# Fitting a minibinder to an Enterococcus DUF465 protein

How does a small protein grip a surface where greasy side chains lie among charges of both signs? The largely helical site on this DUF465 domain-containing protein from Enterococcus poses that problem: covering its leucines and methionines risks cutting nearby charges off from water.

Target: MSTEFDERMRQLHDKYLNCSPEERKLIKQHMKKNNVLLYRKTERMKHDLLRLEAKRAQLSLDEDSKELSELEKRIIDKKTEFLKILAKVREKQARGTK

Starting binder, 64 residues: MKIKIKSLEDFESLLRRFSSLSQTEKIISLFDDDDDDDDDDKEEKKLLRKIKRRYKKIFKKYLQ

Predicted structure:
């Protein structure tokens, strides 16, 4: 059931976050200096993602399988949105030397 | 303790939840590893630690 979920998350992570720790720091610094609204959005998204994980940790393994599935979908959707933002920032850095 | 591990399937399900949490931690850390000036960042890290502790306590009880 959640094996495909984990596989999709691994693929998304590898596709969008296949960069060095140094590149990640540069992207973060770029967002903080040049796109404050996007930076603030990612901070809210971090809080939302952690709240979803906290709810997931409280659910019974078997009793709420529909709620668990919906929560897992919300988690992967939020992770996907997060990673798409990162990919857009990387793409703008590659183009926007000026 | 509301989560009981009664079978191998339950154990594997908990491992998958913990693995997803670890991926979540990696994704979040991409944007704020070095800047811990905000109280909101501290609250987020505390919440993450509480979630990790919950899973670790469940695993410890299963393995005892």
């Amino acid at each position: 059931m959640s094996t495909e979920f984990d596989e999709r998350m691994r693929q998304l992570h590898d596709k969008y976050l296949n960069c060095s720790p140094e590149e990640r720091k540069l992207i973060k610094q770029h967002m903080k200096k040049n796109n404050v609204l996007l930076y603030r959005k990612t901070e809210r998204m971090k809080h939302d993602l952690l709240r979803l994980e906290a709810k997931r940790a409280q659910l019974s393994l078997d009793e709420d399988s529909k709620e668990l599935s919906e929560l897992e979908k919300r988690i992967i959707d939020k992770k996907t949105e997060f990673l798409k933002i990162l990919a857009k920032v990387r793409e703008k850095q590659a183009r926007g030397t000026k | 303790m509301k989560i009981k591990i009664k079978s191998l399937e339950d154990f594997e399900s908990l491992l998958r939840r913990f693995s997803s949490l670890s991926q979540t931690e990696k994704i979040i850390s991409l944007f704020d590893d070095d800047d811990d000036d905000d109280d909101d960042d501290k609250e987020e890290k505390k919440l993450l630690r509480k979630i990790k502790r919950r899973y670790k306590k469940i695993f410890k009880k299963y393995l005892q």

The binder meets the site with two helices joined by an aspartate-rich loop. All structures and outcomes here are computed predictions rather than measurements, and real binding may differ.

Each trial makes substitutions in the binder, starting from the best design so far, and only improvements are carried forward.

## D10M and R17W

Is the binder worse after D10M and R17W? Yes, it is predicted to bind far worse. Originally, binder D10 touches target L61, while R17 hydrogen-bonds to the target backbone at R56, L59 and S60. The variant cannot be placed reliably. Bulky tryptophan may fit poorly, but either substitution could be responsible.

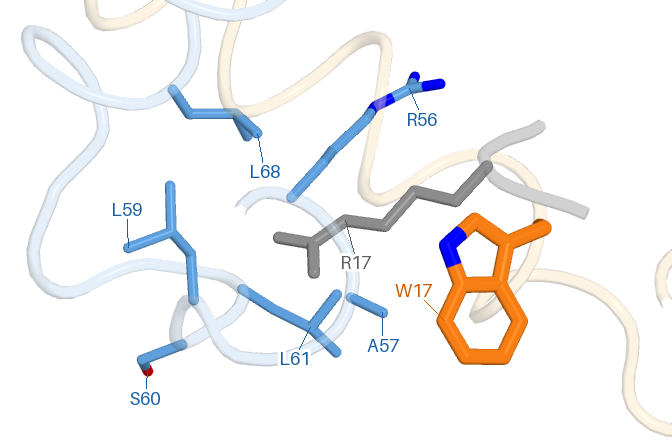
R17W overlaid on the earlier pose, with the old side chain gray, the new one orange and target residues, including R56, L59 and S60, blue. Only one of the repeated predictions is pictured each time, with dashes for its possible hydrogen bonds; the discussion ignores those that don't recur across predictions.

## L14S and K26G

Would you expect L14S and K26G to help engagement? No, they should hinder it. Binder L14 rests against target L61, and K26 grazes target H13; afterward, the binding arrangement is uncertain. Serine may give up useful hydrophobic contact, or glycine may destabilize the first helix.

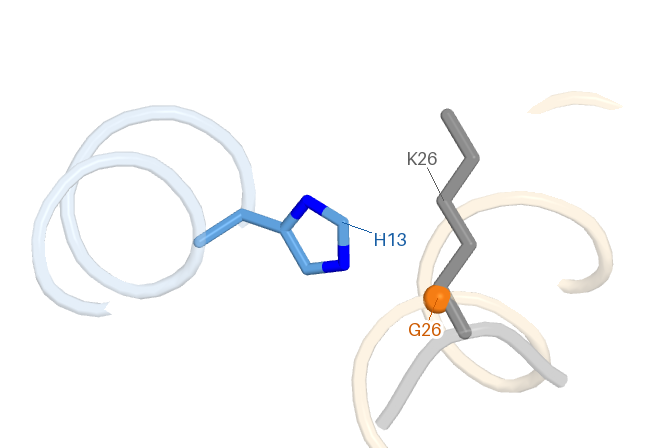
K26G beside target H13.

## I3Y and S20E

Might I3Y and S20E loosen the hold? No, the predicted hold is about the same. Tyrosine keeps isoleucine's contact with target L61 and adds S60. Glutamate trades serine's side-chain hydrogen bonds to target R56 and K79 for a salt bridge to R56, perhaps an even exchange.

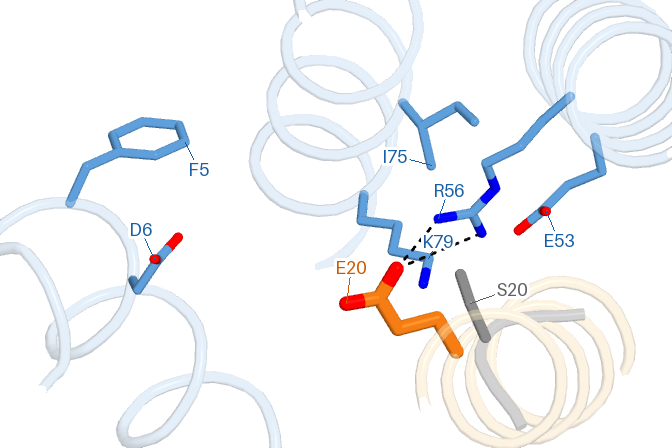
S20E near target E53, R56 and K79.

## R16A and R17P

Are R16A and R17P predicted to improve on the best design so far? No, they are a large step backward. Binder R16 only brushes target R56, whereas R17 bonds to the backbone there. No reliable complex emerges afterward, possibly because proline, lacking an amide hydrogen, disrupts the helix.

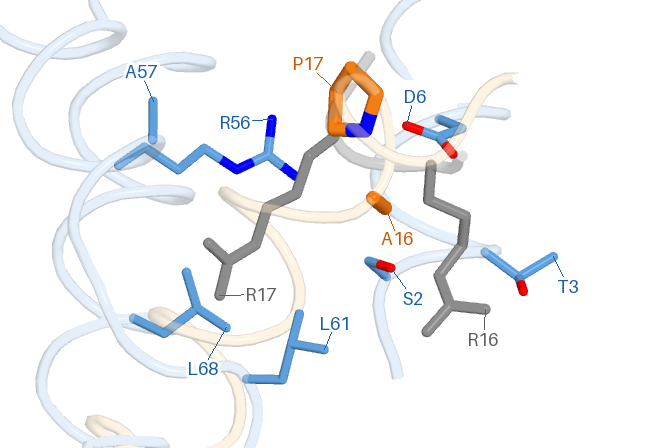
R17P and R16A overlaid on the earlier pose, near target D6, R56 and L61.

## E44S and I51M

Do E44S and I51M improve binding? No, the prediction is roughly neutral. In the second helix, serine removes a negative charge near target E43 but gives up packing against K46 and H47. Methionine meets target A57 instead of E53 and A54, while binder Y55 loses A57. Gains and losses may cancel.

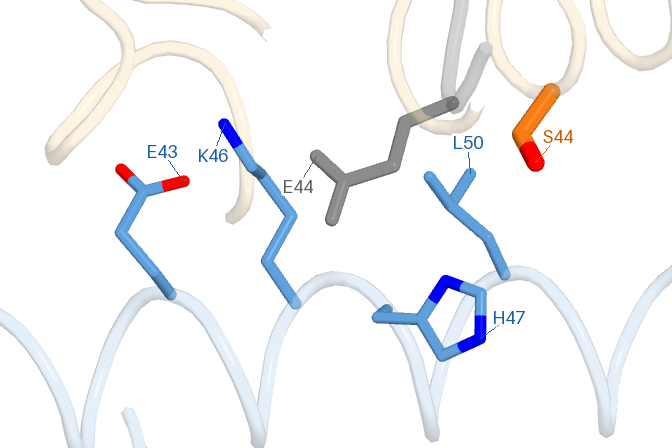
E44S near target E43, K46, H47 and L50.

## D10A and R17P

What follows from D10A and R17P? Greatly reduced predicted binding. Binder D10 and R17 originally engage the target's R56 to L61 stretch; the variant has no dependable placement. Proline again accompanies a large loss, consistent with helix disruption, though it is not tested alone.

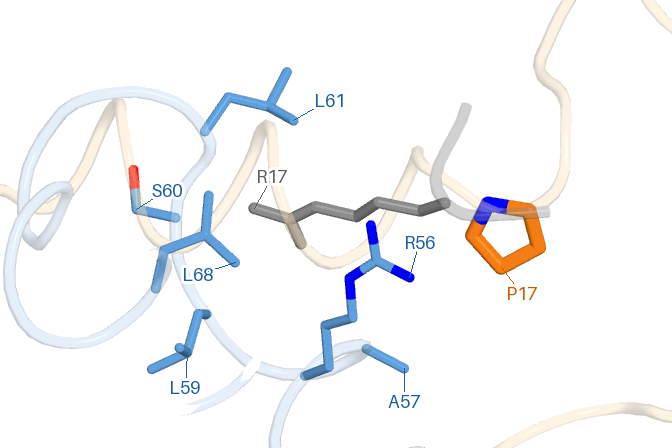
R17P overlaid on the earlier pose, near target R56, L59 and S60.

## Q23Y and F31I

Do Q23Y and F31I make a worse binder? No, predicted binding is about the same. Position 23 moves from target M9 to H13. Isoleucine keeps phenylalanine's contacts with target M31, F82 and L86, suggesting that this patch does not require an aromatic ring.

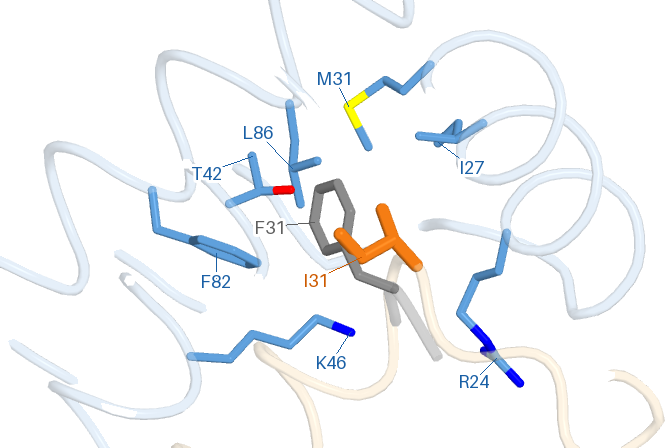
F31I among target M31, F82 and L86.

## Q23Y and L48F

Should Q23Y and L48F help the binder engage? No, they are expected to hinder it. Tyrosine again exchanges target M9 for H13. Phenylalanine, like leucine, touches target L50, but binder I51 loses target E53. Since the previous trial tolerates Q23Y, suspicion falls on the larger residue at 48, without proof.

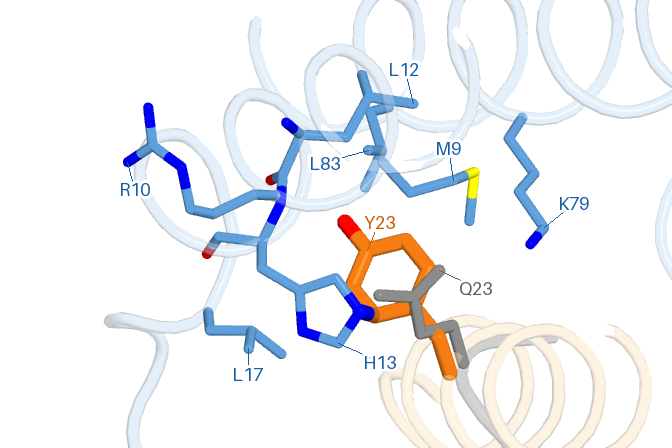
Q23Y near target M9, H13 and L17.

## R17V and D35V

Would you expect R17V and D35V to loosen the grip? No, the modelled grip is essentially unchanged. Valine 17 replaces arginine's hydrogen bonds with packing against target R56, A57 and S60; position 35 has no lasting contact either way. The binder shifts and its R16 forms a salt bridge with target D6, which may compensate.

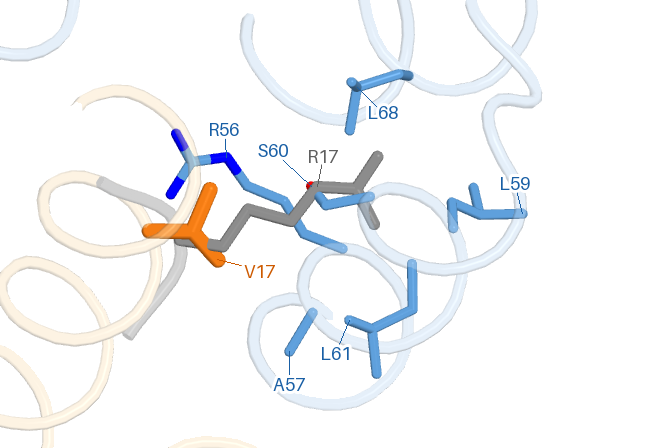
R17V near target R56, A57 and S60.

## I3V and I27V

Is the I3V and I27V variant an improvement? No, it is predicted to be roughly equal. Position 3 moves from target L61 to Q58. Position 27 keeps target F82 and exchanges K79 and L83 for L17. New salt bridges elsewhere may offset the hydrogen bonds that binder S20 loses.

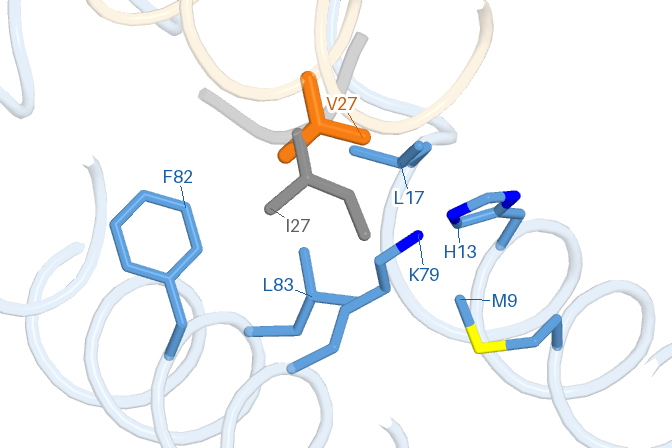
I27V near target L17, K79, F82 and L83.

## S13N and S19K

Do S13N and S19K improve binding? Yes, predicted binding improves, and both are carried forward. Position 13 still only skims target L61, and 19 still has no steady partner. Elsewhere, binder R16 gains target F5 and binder Q23 bonds to target M9's backbone, but the substituted residues' own contacts do not explain the gain.

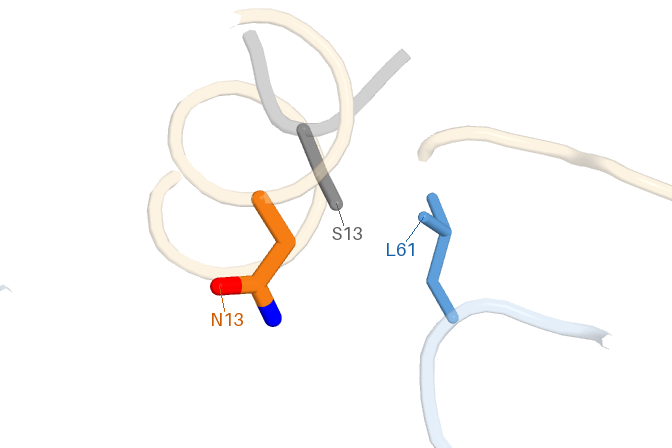
S13N beside target L61.

## K26E and F31T

What do K26E and F31T do to binding? They enhance it in the prediction, and both join the best design so far. Position 26 keeps target L17 but loses a hydrogen bond to H13. Threonine gives up phenylalanine's packing against target M31, T42 and F82, keeps L86, and hydrogen-bonds to K46. A small polar partner may suit that lysine, though neither substitution is isolated.

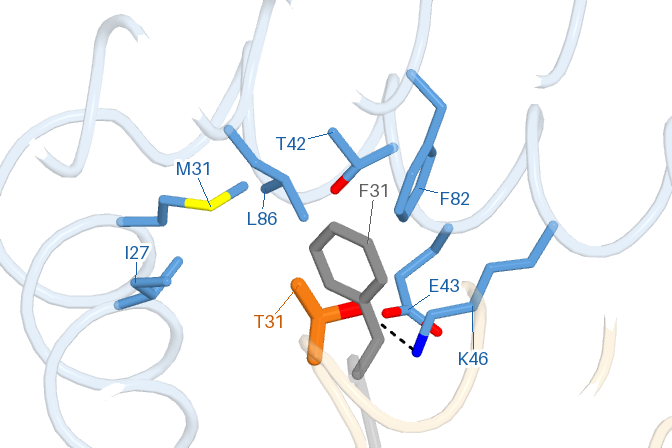
F31T near target K46, F82 and L86.

## R17L and Q23N

Is binding worse after R17L and Q23N? Yes, it is predicted to be far worse. Leucine touches target R56 and S60 without arginine's hydrogen bonds. The shorter asparagine keeps glutamine's bond to target K79 but loses M9 and L17. Given the earlier tolerance of valine at 17, the shortening at 23 may well contribute.

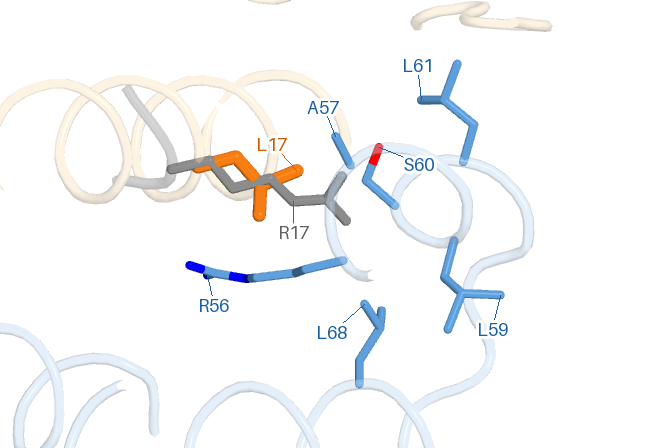
R17L near target R56, L59 and S60.

## I3V and R17K

Would I3V and R17K help engagement? No, they should hinder it. Valine loses isoleucine's contacts with target L59 and L61. Lysine preserves hydrogen bonds to the target backbone at R56 and L59, but not S60. Positive charge alone apparently does not reproduce arginine's contacts, though either substitution could cause the decline.

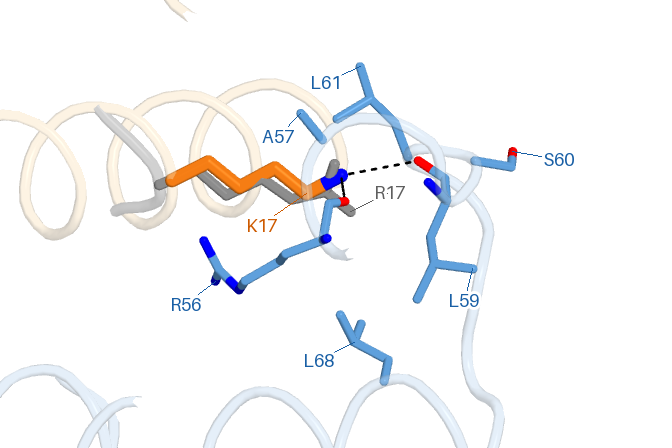
R17K near target R56, L59 and S60.

## N13Y and D32Q

Do N13Y and D32Q loosen the hold? No, the computed hold is much the same. Tyrosine swaps asparagine's hydrogen bond to the target backbone at L61 for packing against L61 and L68 and a bond to E72. Position 32 loses its backbone bond to target K28. New contacts need not bring a net gain.

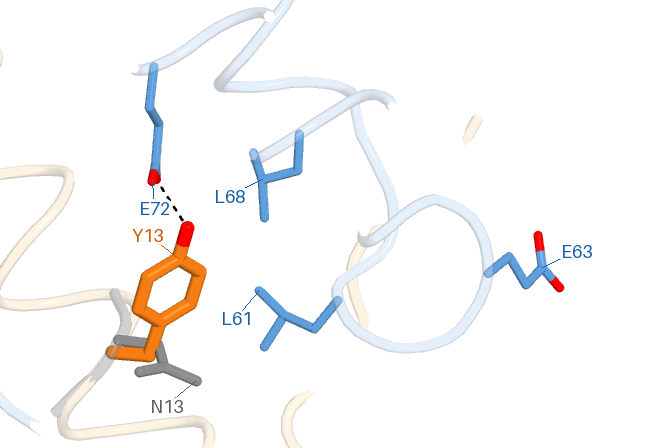
N13Y near target L61, L68 and E72.

## R17I and S20Y

Do R17I and S20Y surpass the best design so far? No, they are a predicted step backward. Isoleucine touches target A57 and forfeits arginine's hydrogen bonds. Tyrosine bonds to target D6, abandoning serine's network with E53, R56 and K79. The binder shifts, perhaps to accommodate the ring.

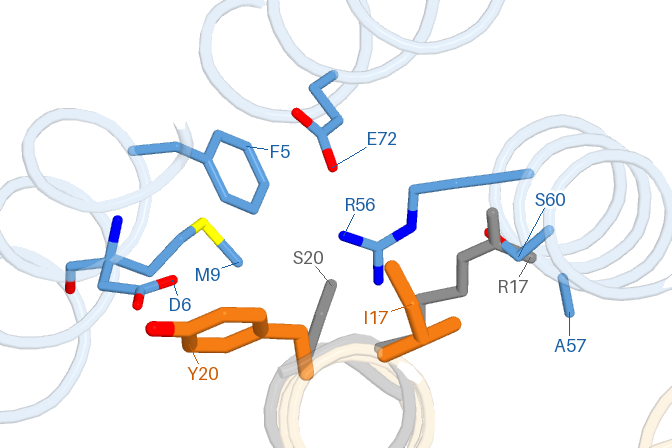
S20Y and R17I near target F5, D6, R56 and A57.

## L21V and E44I

Do L21V and E44I improve binding? Yes, according to the prediction, and both are kept. Valine retains leucine's contact with target E53. Isoleucine removes a negative charge near target E43 and extends packing from L50 to K46 and H47, while binder D36 and D39 gain salt bridges to target K28. Relieving repulsion while supplying packing may distinguish isoleucine from the earlier serine, although L21V could contribute.

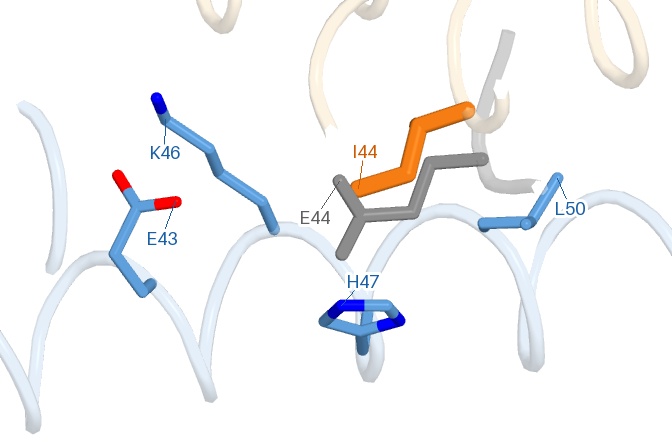
E44I near target E43, K46, H47 and L50.

## E26N and L48A

What is the consequence of E26N and L48A? Sharply reduced predicted binding. Position 26 makes only glancing contact before and after. Alanine keeps target L50 but lacks leucine's reach to E53, and binder D39 loses its salt bridge to target K28. Lost bulk, lost negative charge or both may matter.

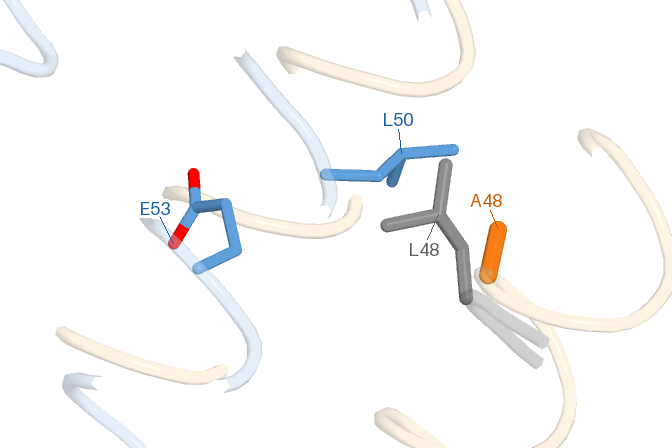
L48A beside target L50 and E53.

## D38M and D40F

Is the binder worse with D38M and D40F? No, it is predicted to bind about the same. Methionine loses aspartate's salt bridge to target K32, and phenylalanine stays against target H47 without aspartate's hydrogen bond. These polar contacts may be worth little, perhaps because water competes for them.

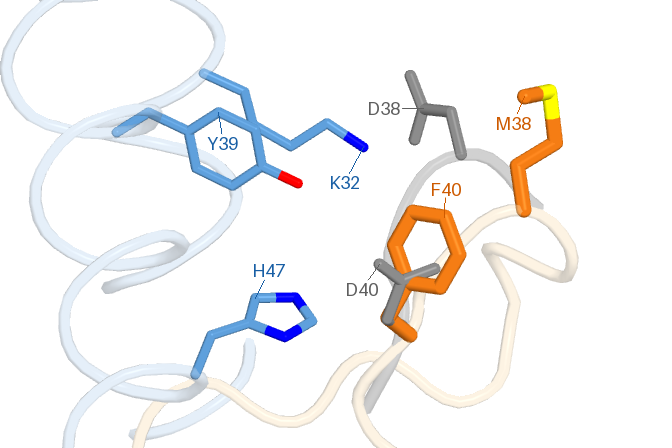
D40F and D38M near target K32, Y39 and H47.

## The final design and the target's preferences

The best design overall carries S13N, S19K, L21V, K26E, F31T and E44I, and is predicted to bind far better than the start, with a confidently modelled interface.

Final binder: MKIKIKSLEDFENLLRRFKSVSQTEEIISLTDDDDDDDDDDKEIKKLLRKIKRRYKKIFKKYLQ

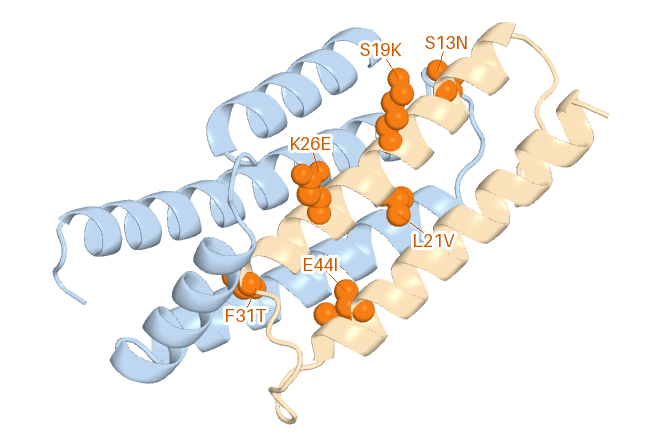
The whole final complex, with the target pale blue, the binder pale orange and side chains that differ from the start as orange spheres.

So what does this target want? Along the binder's first helix, the predictions favor well-placed polar groups: arginine at 17 for the target backbone around R56 to S60, serine at 20 for target E53, R56 and K79, glutamine at 23 for target M9, and threonine at 31 for target K46. Hydrophobic residues accompany them, with binder I3 and L14 on target L61, and binder I27 and L30 over target L17, F82 and L86.

They also favor an acidic loop facing target K28 and K32, and medium-sized aliphatic side chains at binder positions 44, 47, 48 and 51, around target L50 and A54.

The predictions argue against proline or tryptophan at 17, where only valine appears in a variant that holds level. Other choices to be wary of are serine at 14, tyrosine at 20, asparagine at 23, glycine or asparagine at 26, an acid at 44, and alanine or phenylalanine at 48. Because the substitutions come in pairs, each of these preferences remains an inference.